The surface this antibody Fv covers is a patch of β-strands and adjoining loops on the PRC barrel domain of Staphylococcus aureus ribosome maturation factor RimM, with nonpolar side chains lying beside a few charged ones. All structures here are computed, and each gain or loss in binding is a model's prediction, not a measurement.

Target sequence: ENEFYYSDIIGCTVFDDQETPIGRVINIFETGANDVWVIKGSKEYLIPYIADVVKEVDVENKKIIITPMEGL

Starting design: VH: QVQLQQSGPRLVRPSQTLSLTCAISGDSINKNVSLWSWIRQSPSRGLEWLGRTLYVFVWLNDYAVSVKSRITVNPDTSRNQFTLQLNSVTPEDTALYYCARELMRAEKGYRYIGYWGQGTLVTVSS VL: QSALTQPASVSGSPGQSITISCTGTSSDVGDLDSVSWYQQHPDKAPKVLLYEVSKRPSGVSSRFSGSKSGNTASLTISGLQAEDQADYHCSSGHGFTDDVFGGGTKLTVL

Modelled complex:
Amino acid sequence: ENEFYYSDIIGCTVFDDQETPIGRVINIFETGANDVWVIKGSKEYLIPYIADVVKEVDVENKKIIITPMEGL
Amino acid sequence: QVQLQQSGPRLVRPSQTLSLTCAISGDSINKNVSLWSWIRQSPSRGLEWLGRTLYVFVWLNDYAVSVKSRITVNPDTSRNQFTLQLNSVTPEDTALYYCARELMRAEKGYRYIGYWGQGTLVTVSS
Amino acid sequence: QSALTQPASVSGSPGQSITISCTGTSSDVGDLDSVSWYQQHPDKAPKVLLYEVSKRPSGVSSRFSGSKSGNTASLTISGLQAEDQADYHCSSGHGFTDDVFGGGTKLTVL
């Protein structure tokens, strides 16, 4: 399903659904509920790894697509 | 200048719900990389972190195991505040309660408590 | 039991330097690179003195310094003054884990 090693995710380039680059994943933190990804772009962003936010994960091409969020 | 101002009752009877409010001024509660915690202090337990609400495009919660079954921390963005609700209190919940803003360097996740509310002494007694 | 151990009390005379230790007692505390220190005067909220071991927020005197070695972090207060008499707490927290506090140290200035 949606089981990825952290090493597969760290370093991926993150895009919104318009293919605008947001940044790269530089770290992952566990929480009581969902993992939180740290994205370094023009600034640092924290996003939750949930289906409403992370739309696509392509480990082979180091590419992740997220939904546009308020504050991005 | 972020400031945290607490309010709520200072006496609560056993088995009731302890409710406290922390109002934020000087910044918005829903900033990315924003962690909002409740901490209590008693002579027997010292400082004890209870739980937090945090904003990462959605609101998430983390709760200490010792209170996880009884605690709720809720944000209220329209009033720029967050609340503590602790159900089924006993005299062991008597403590000085603080709200707090934690600051985190997102890259490495190092955290500290940058801002504390003034504290509310809550006594649980019949 | 706190996962961070501090001495219950320390004392010193004006002008001396004193050191308060904070030792991790379990693997749950981690590597202490996130250690922070708080000063608490009677009937007041704690206030941050140091974070990330040795960093000082704006407005905190350079008399307060921090270090770590192994699983022990240290707060050093140089040029001890009467107003330094307070409780001192260490804390550690990383990512979205619990905040862990030491038991606190009462500093008495003789």

Binder residues carry H: for the heavy chain or L: for the light chain and are numbered sequentially along each; target residues have no prefix. At the start, H:V33 and H:V56 rest on L46, H:V56 and H:V58 on P48, and H:F57 against I47, M69, G71 and L72. L:F96 covers F29, T31 and V36. H:D62 hydrogen-bonds to the G32 backbone, and the backbone of H:E107 to N27. Each variant is built on the current lead, initially this design, and compared with it.

H:L60->I + L:G95->L gives a predicted loss. In the lead, H:L60 grazes N34 and V36, and L:G95 grazes F29. The variant cannot be placed reliably on the target, so there are no new contacts to show which substitution is responsible.

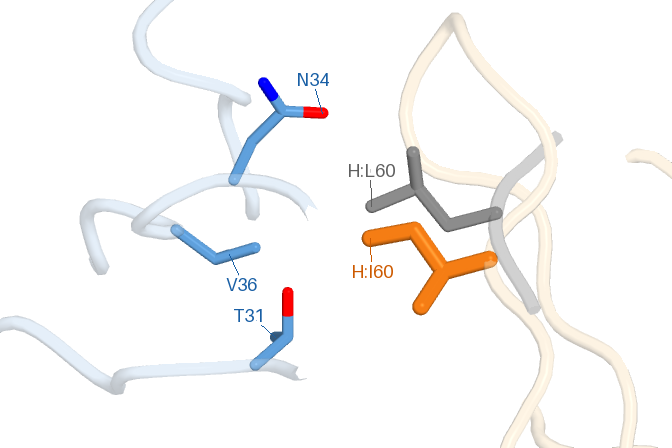
H:L60->I near T31, N34 and V36, with the old side chain gray, the new one orange and target residues blue. Dashes in these pictures mark polar contacts in a single prediction; the text counts only contacts that most of the models share.

H:V56->L + H:F57->V, both in CDR-H2, comes out as a predicted loss. The leucine keeps L46 but trades P48 for V36. The valine reaches P48, V53 and M69, giving up the ring's contacts with I47, G71 and L72. H:V58 also leaves P48, and the H:D62 hydrogen bond goes. A valine may be too small to replace the ring, though the two substitutions are not separated.

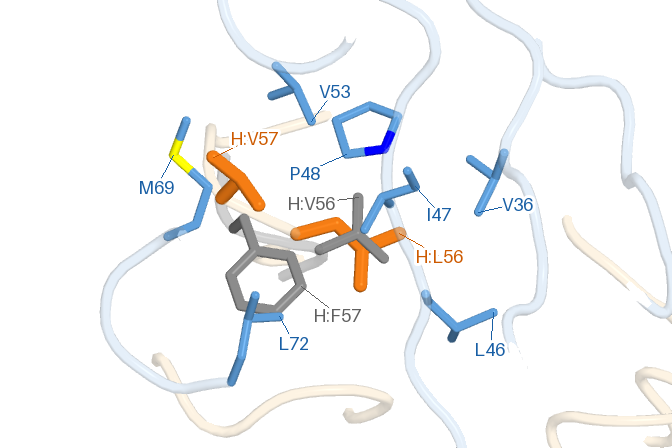
H:V56->L + H:F57->V among V36, L46, I47, P48, V53, M69 and L72.

H:N32->H brings a predicted gain and becomes the current lead. The CDR-H1 asparagine only brushes Y45 and L46, whereas histidine lies against L46 and hydrogen-bonds to its backbone. L:F96 now reaches L46 too. Imidazole probably suits this strand because it offers both a polar nitrogen for the backbone and a flat face for the leucine.

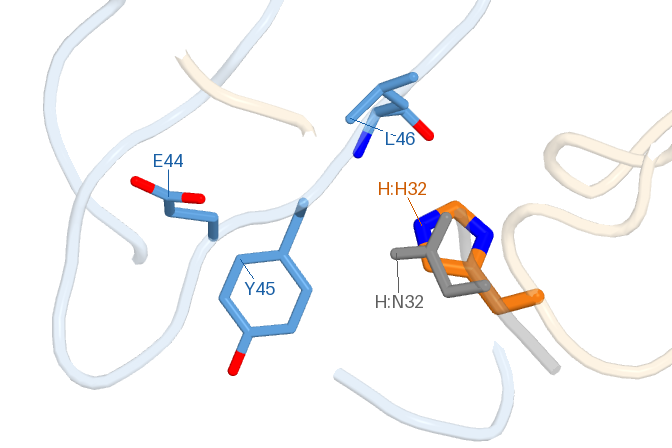
H:N32->H beside E44, Y45 and L46.

With H:V56->I + L:G95->W, the predicted loss is large. The lead's valine sits on L46 and P48, and its glycine skims F29; the variant has no dependable bound arrangement. Both variants that enlarge L:G95 have lost, suggesting that CDR-L3 needs glycine's small size or flexibility, but neither changes it alone.

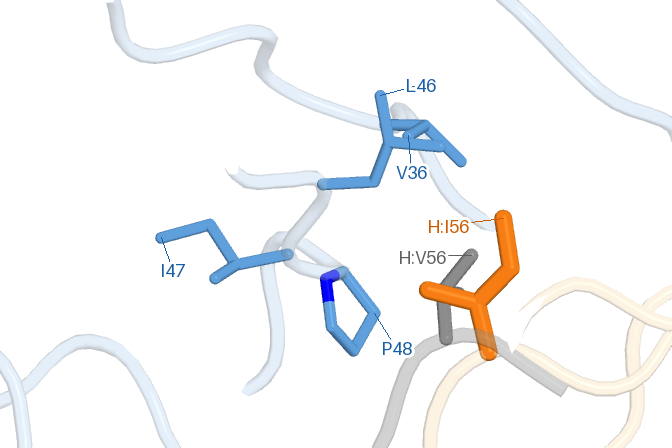
H:V56->I with V36, L46, I47 and P48.

H:V33->Y + H:A106->F + L:F96->K yields a predicted loss. The tyrosine adds Y45 and bonds to the L46 backbone, while H:H32 leaves L46 for the backbone of E70. The phenylalanine extends from E44 to V38 and L46. The lysine, however, meets only E30, abandoning F29, T31, V36 and L46. Losing that aromatic cover and displacing the histidine plausibly outweigh the added packing.

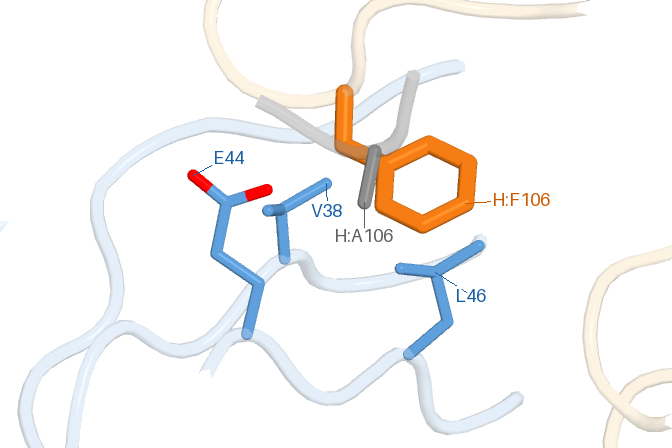
H:A106->F next to V38, E44 and L46.

H:W59->F + L:P57->A + L:H94->I leaves predicted binding about level, and the lead stands. The first two positions have no lasting target contact before or after. The isoleucine drops the contact L:H94 makes with F29, and H:F57 slips off L72, so neither contact appears essential.

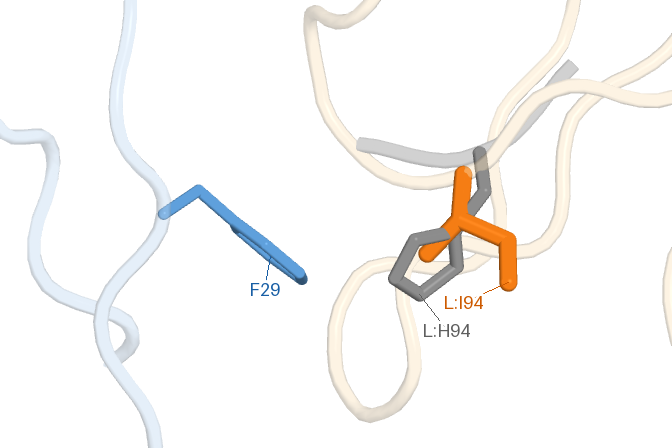
L:H94->I beside F29.

H:V33->S makes little predicted difference and is not kept. The small polar serine only skims L46, where valine rests against it, and L:F96 also leaves L46. H:M104 moves onto that leucine and H:L60 onto T31 and N34, which may compensate.

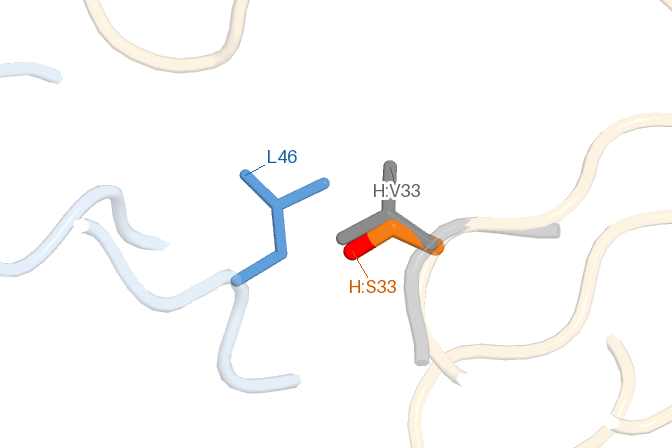
H:V33->S near L46.

H:H32->L produces a predicted loss. Leucine's side chain cannot hydrogen-bond to the L46 backbone, and it keeps no regular contact with the target at all. H:V56 also comes off P48, and H:V58 off I50. Nonpolar bulk alone seems unable to stand in for histidine.

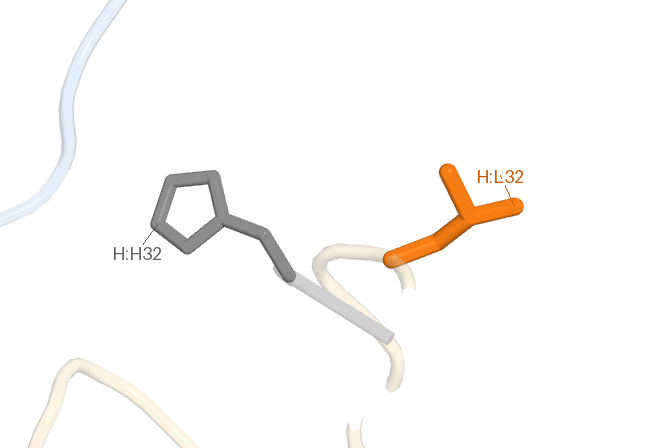
H:H32->L, with the old binder superimposed on the new pose.

For H:W59->F + H:L60->Y + H:A106->S, a large loss is predicted. In the lead, H:L60 lightly meets T31, A33, N34 and V36, and H:A106 lies on E44. No trustworthy complex emerges for the variant. Since H:W59->F was tolerated in an earlier combination, suspicion falls on a crowding tyrosine or the more polar serine.

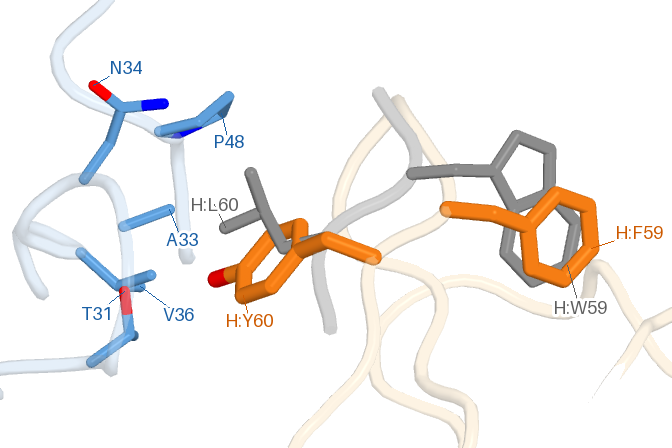
H:W59->F + H:L60->Y with T31, A33, N34, V36 and P48.

H:E107->R + L:G95->I results in a large predicted loss. H:E107 leans on I26 but sits near the like charge of E44, so arginine might seem a better match. Yet the variant finds no convincing position on the target. It also replaces L:G95, so the charge reversal cannot be judged separately.

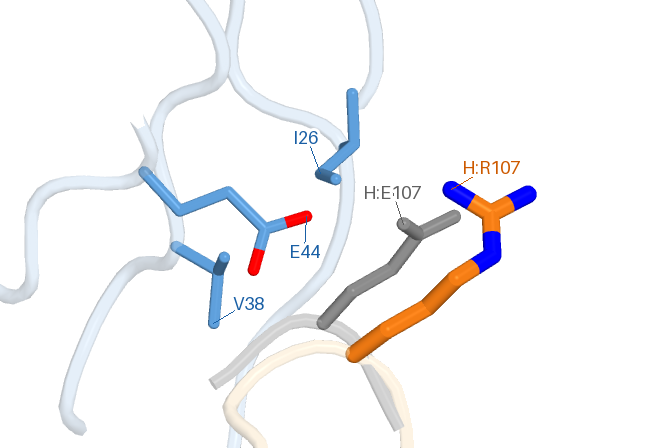
H:E107->R near I26, V38 and E44.

H:M104->L + H:E107->H registers a predicted loss. Methionine and leucine alike only graze L46. The histidine keeps the backbone bond to N27 and both packs against and hydrogen-bonds to E44, but gives up I26. H:V56 loses P48 and H:V58 loses I50, so relieving the repulsion may not repay the lost nonpolar contact.

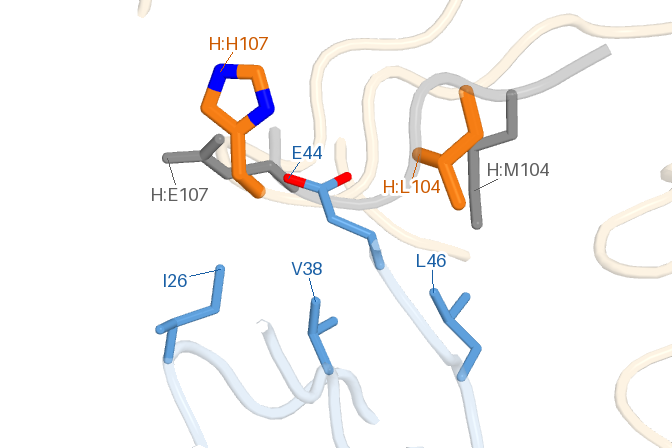
H:M104->L + H:E107->H with I26, V38, E44 and L46.

After H:N61->Y, predicted binding is essentially unchanged, as is the lead. Asparagine brushes G32, and tyrosine merely brushes A33 as well. Elsewhere, H:E107 gains a salt bridge with K40, H:M104 reaches F29 and H:F57 leaves L72, with no evident net effect.

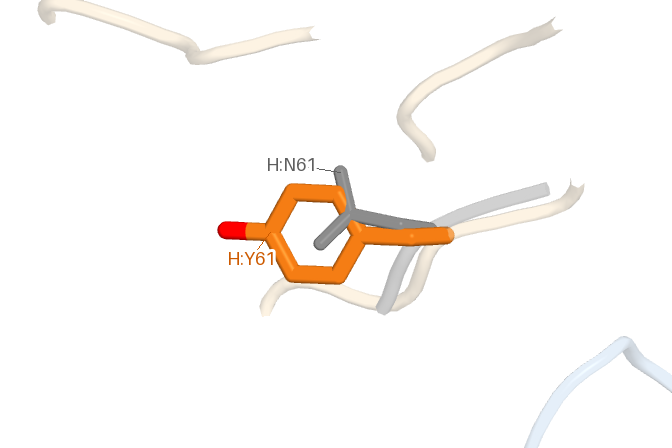
H:N61->Y, with no target residue close enough to draw.

H:H32->I leads to a predicted loss. Isoleucine lies against L72 instead of L46, and the backbone hydrogen bond is gone. H:V56 leaves L46 and P48, and H:F57 leaves I47; the K40 salt bridge appears but does not rescue the variant. As with leucine, an aliphatic side chain seems unable to hold this loop on the strand.

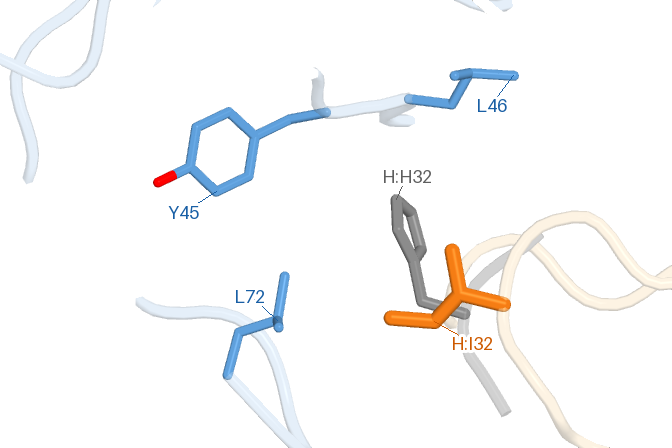
H:H32->I with Y45, L46 and L72.

H:V33->A + H:V58->I + H:A106->M delivers a predicted gain, and all three pass into the current lead. H:A33 still meets L46, and H:I58 keeps P48 and I50. In CDR-H3, methionine stretches along E44, Y45 and L46, where alanine reaches only E44, although L:F96 loses L46. The flexible chain's wider cover of the strand is a plausible cause, but no variant isolates it.

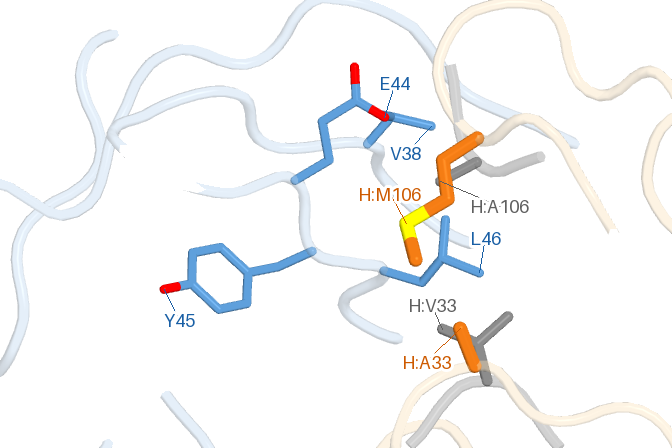
H:V33->A + H:A106->M beside V38, E44, Y45 and L46.

H:H32->W + H:E107->H + L:F96->V incurs a large predicted loss. It alters the residues holding L46, I26 and the F29, T31 and V36 patch all at once, and the resulting complex is too uncertain to interpret. Tryptophan may be too bulky for the histidine's site and valine too short to cover the patch.

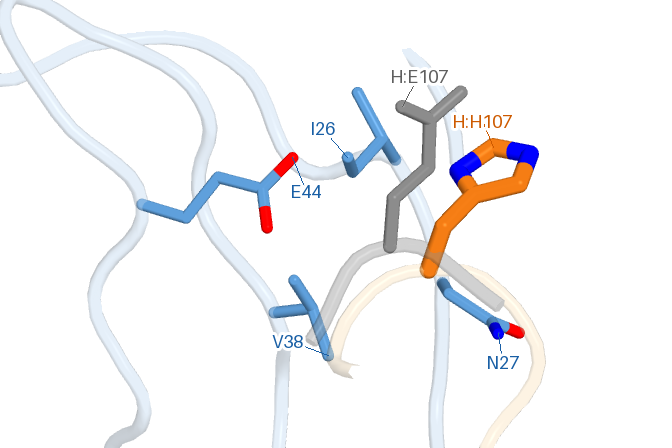
H:E107->H among I26, N27, V38 and E44.

H:K108->L + L:T97->G is neutral in the prediction and is not carried forward. Lysine and leucine both only skim N27 and F29, and the light-chain position stays out of steady contact. H:M104 picks up F29 as L:H94 releases it, perhaps an even exchange.

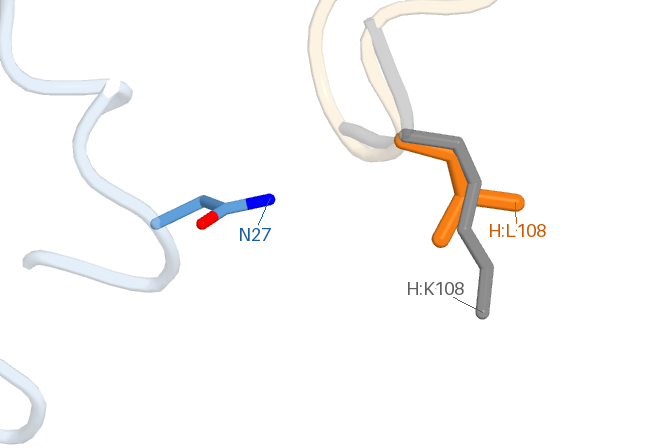
H:K108->L near N27.

H:L54->A + L:S34->A shows a predicted gain and becomes the current lead. Neither position holds a lasting target contact before or after, and H:V56 loses P48, so the contacts do not explain the result. Smaller side chains might let the loops settle differently.

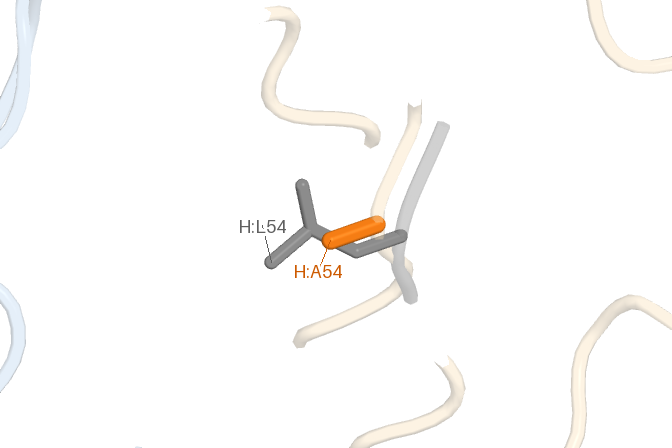
H:L54->A, with no target residue near enough to show.

This lead is the best design overall, carrying H:N32->H + H:V33->A + H:L54->A + H:V58->I + H:A106->M + L:S34->A. Its predicted gain over the start is large, and its interface is modelled with moderate confidence.

Final design: VH: QVQLQQSGPRLVRPSQTLSLTCAISGDSINKHASLWSWIRQSPSRGLEWLGRTAYVFIWLNDYAVSVKSRITVNPDTSRNQFTLQLNSVTPEDTALYYCARELMRMEKGYRYIGYWGQGTLVTVSS VL: QSALTQPASVSGSPGQSITISCTGTSSDVGDLDAVSWYQQHPDKAPKVLLYEVSKRPSGVSSRFSGSKSGNTASLTISGLQAEDQADYHCSSGHGFTDDVFGGGTKLTVL

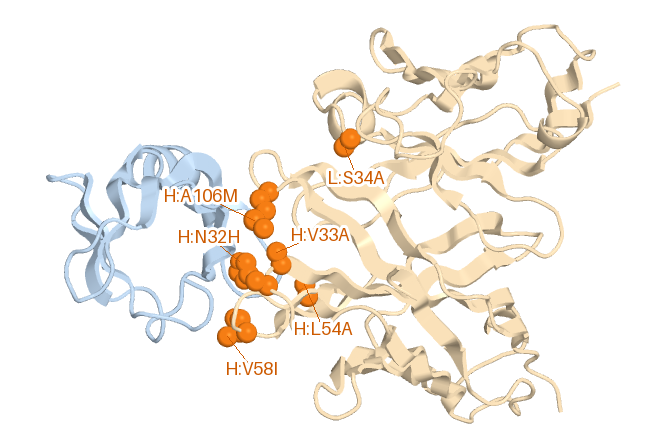
The whole final complex, with the target pale blue, the binder pale orange and side chains that differ from the start as orange spheres.

The predictions favor a binder centered on the target strand from E44 to P48, especially L46. The clearest preference is histidine at H:32, which both packs against L46 and bonds to its backbone; asparagine, leucine and isoleucine all fare worse. Around it they favor nonpolar cover: a small residue at H:33, valine at H:56, methionine at H:106 along the strand, and a branched aliphatic residue at H:58 over P48 and I50. Phenylalanines cover the flanks, H:F57 on I47 and M69 and L:F96 on F29, T31 and V36. H:E107 holds I26, N27 and K40 despite the nearby E44, and alanines at H:54 and L:34 are favored as a pair.

Most of these preferences beyond H:32 rest on combined substitutions. With that caution, the predictions argue against replacing either phenylalanine with a small or charged residue, enlarging L:G95 or H:V56, altering H:L60, or exchanging H:E107 just to complement E44.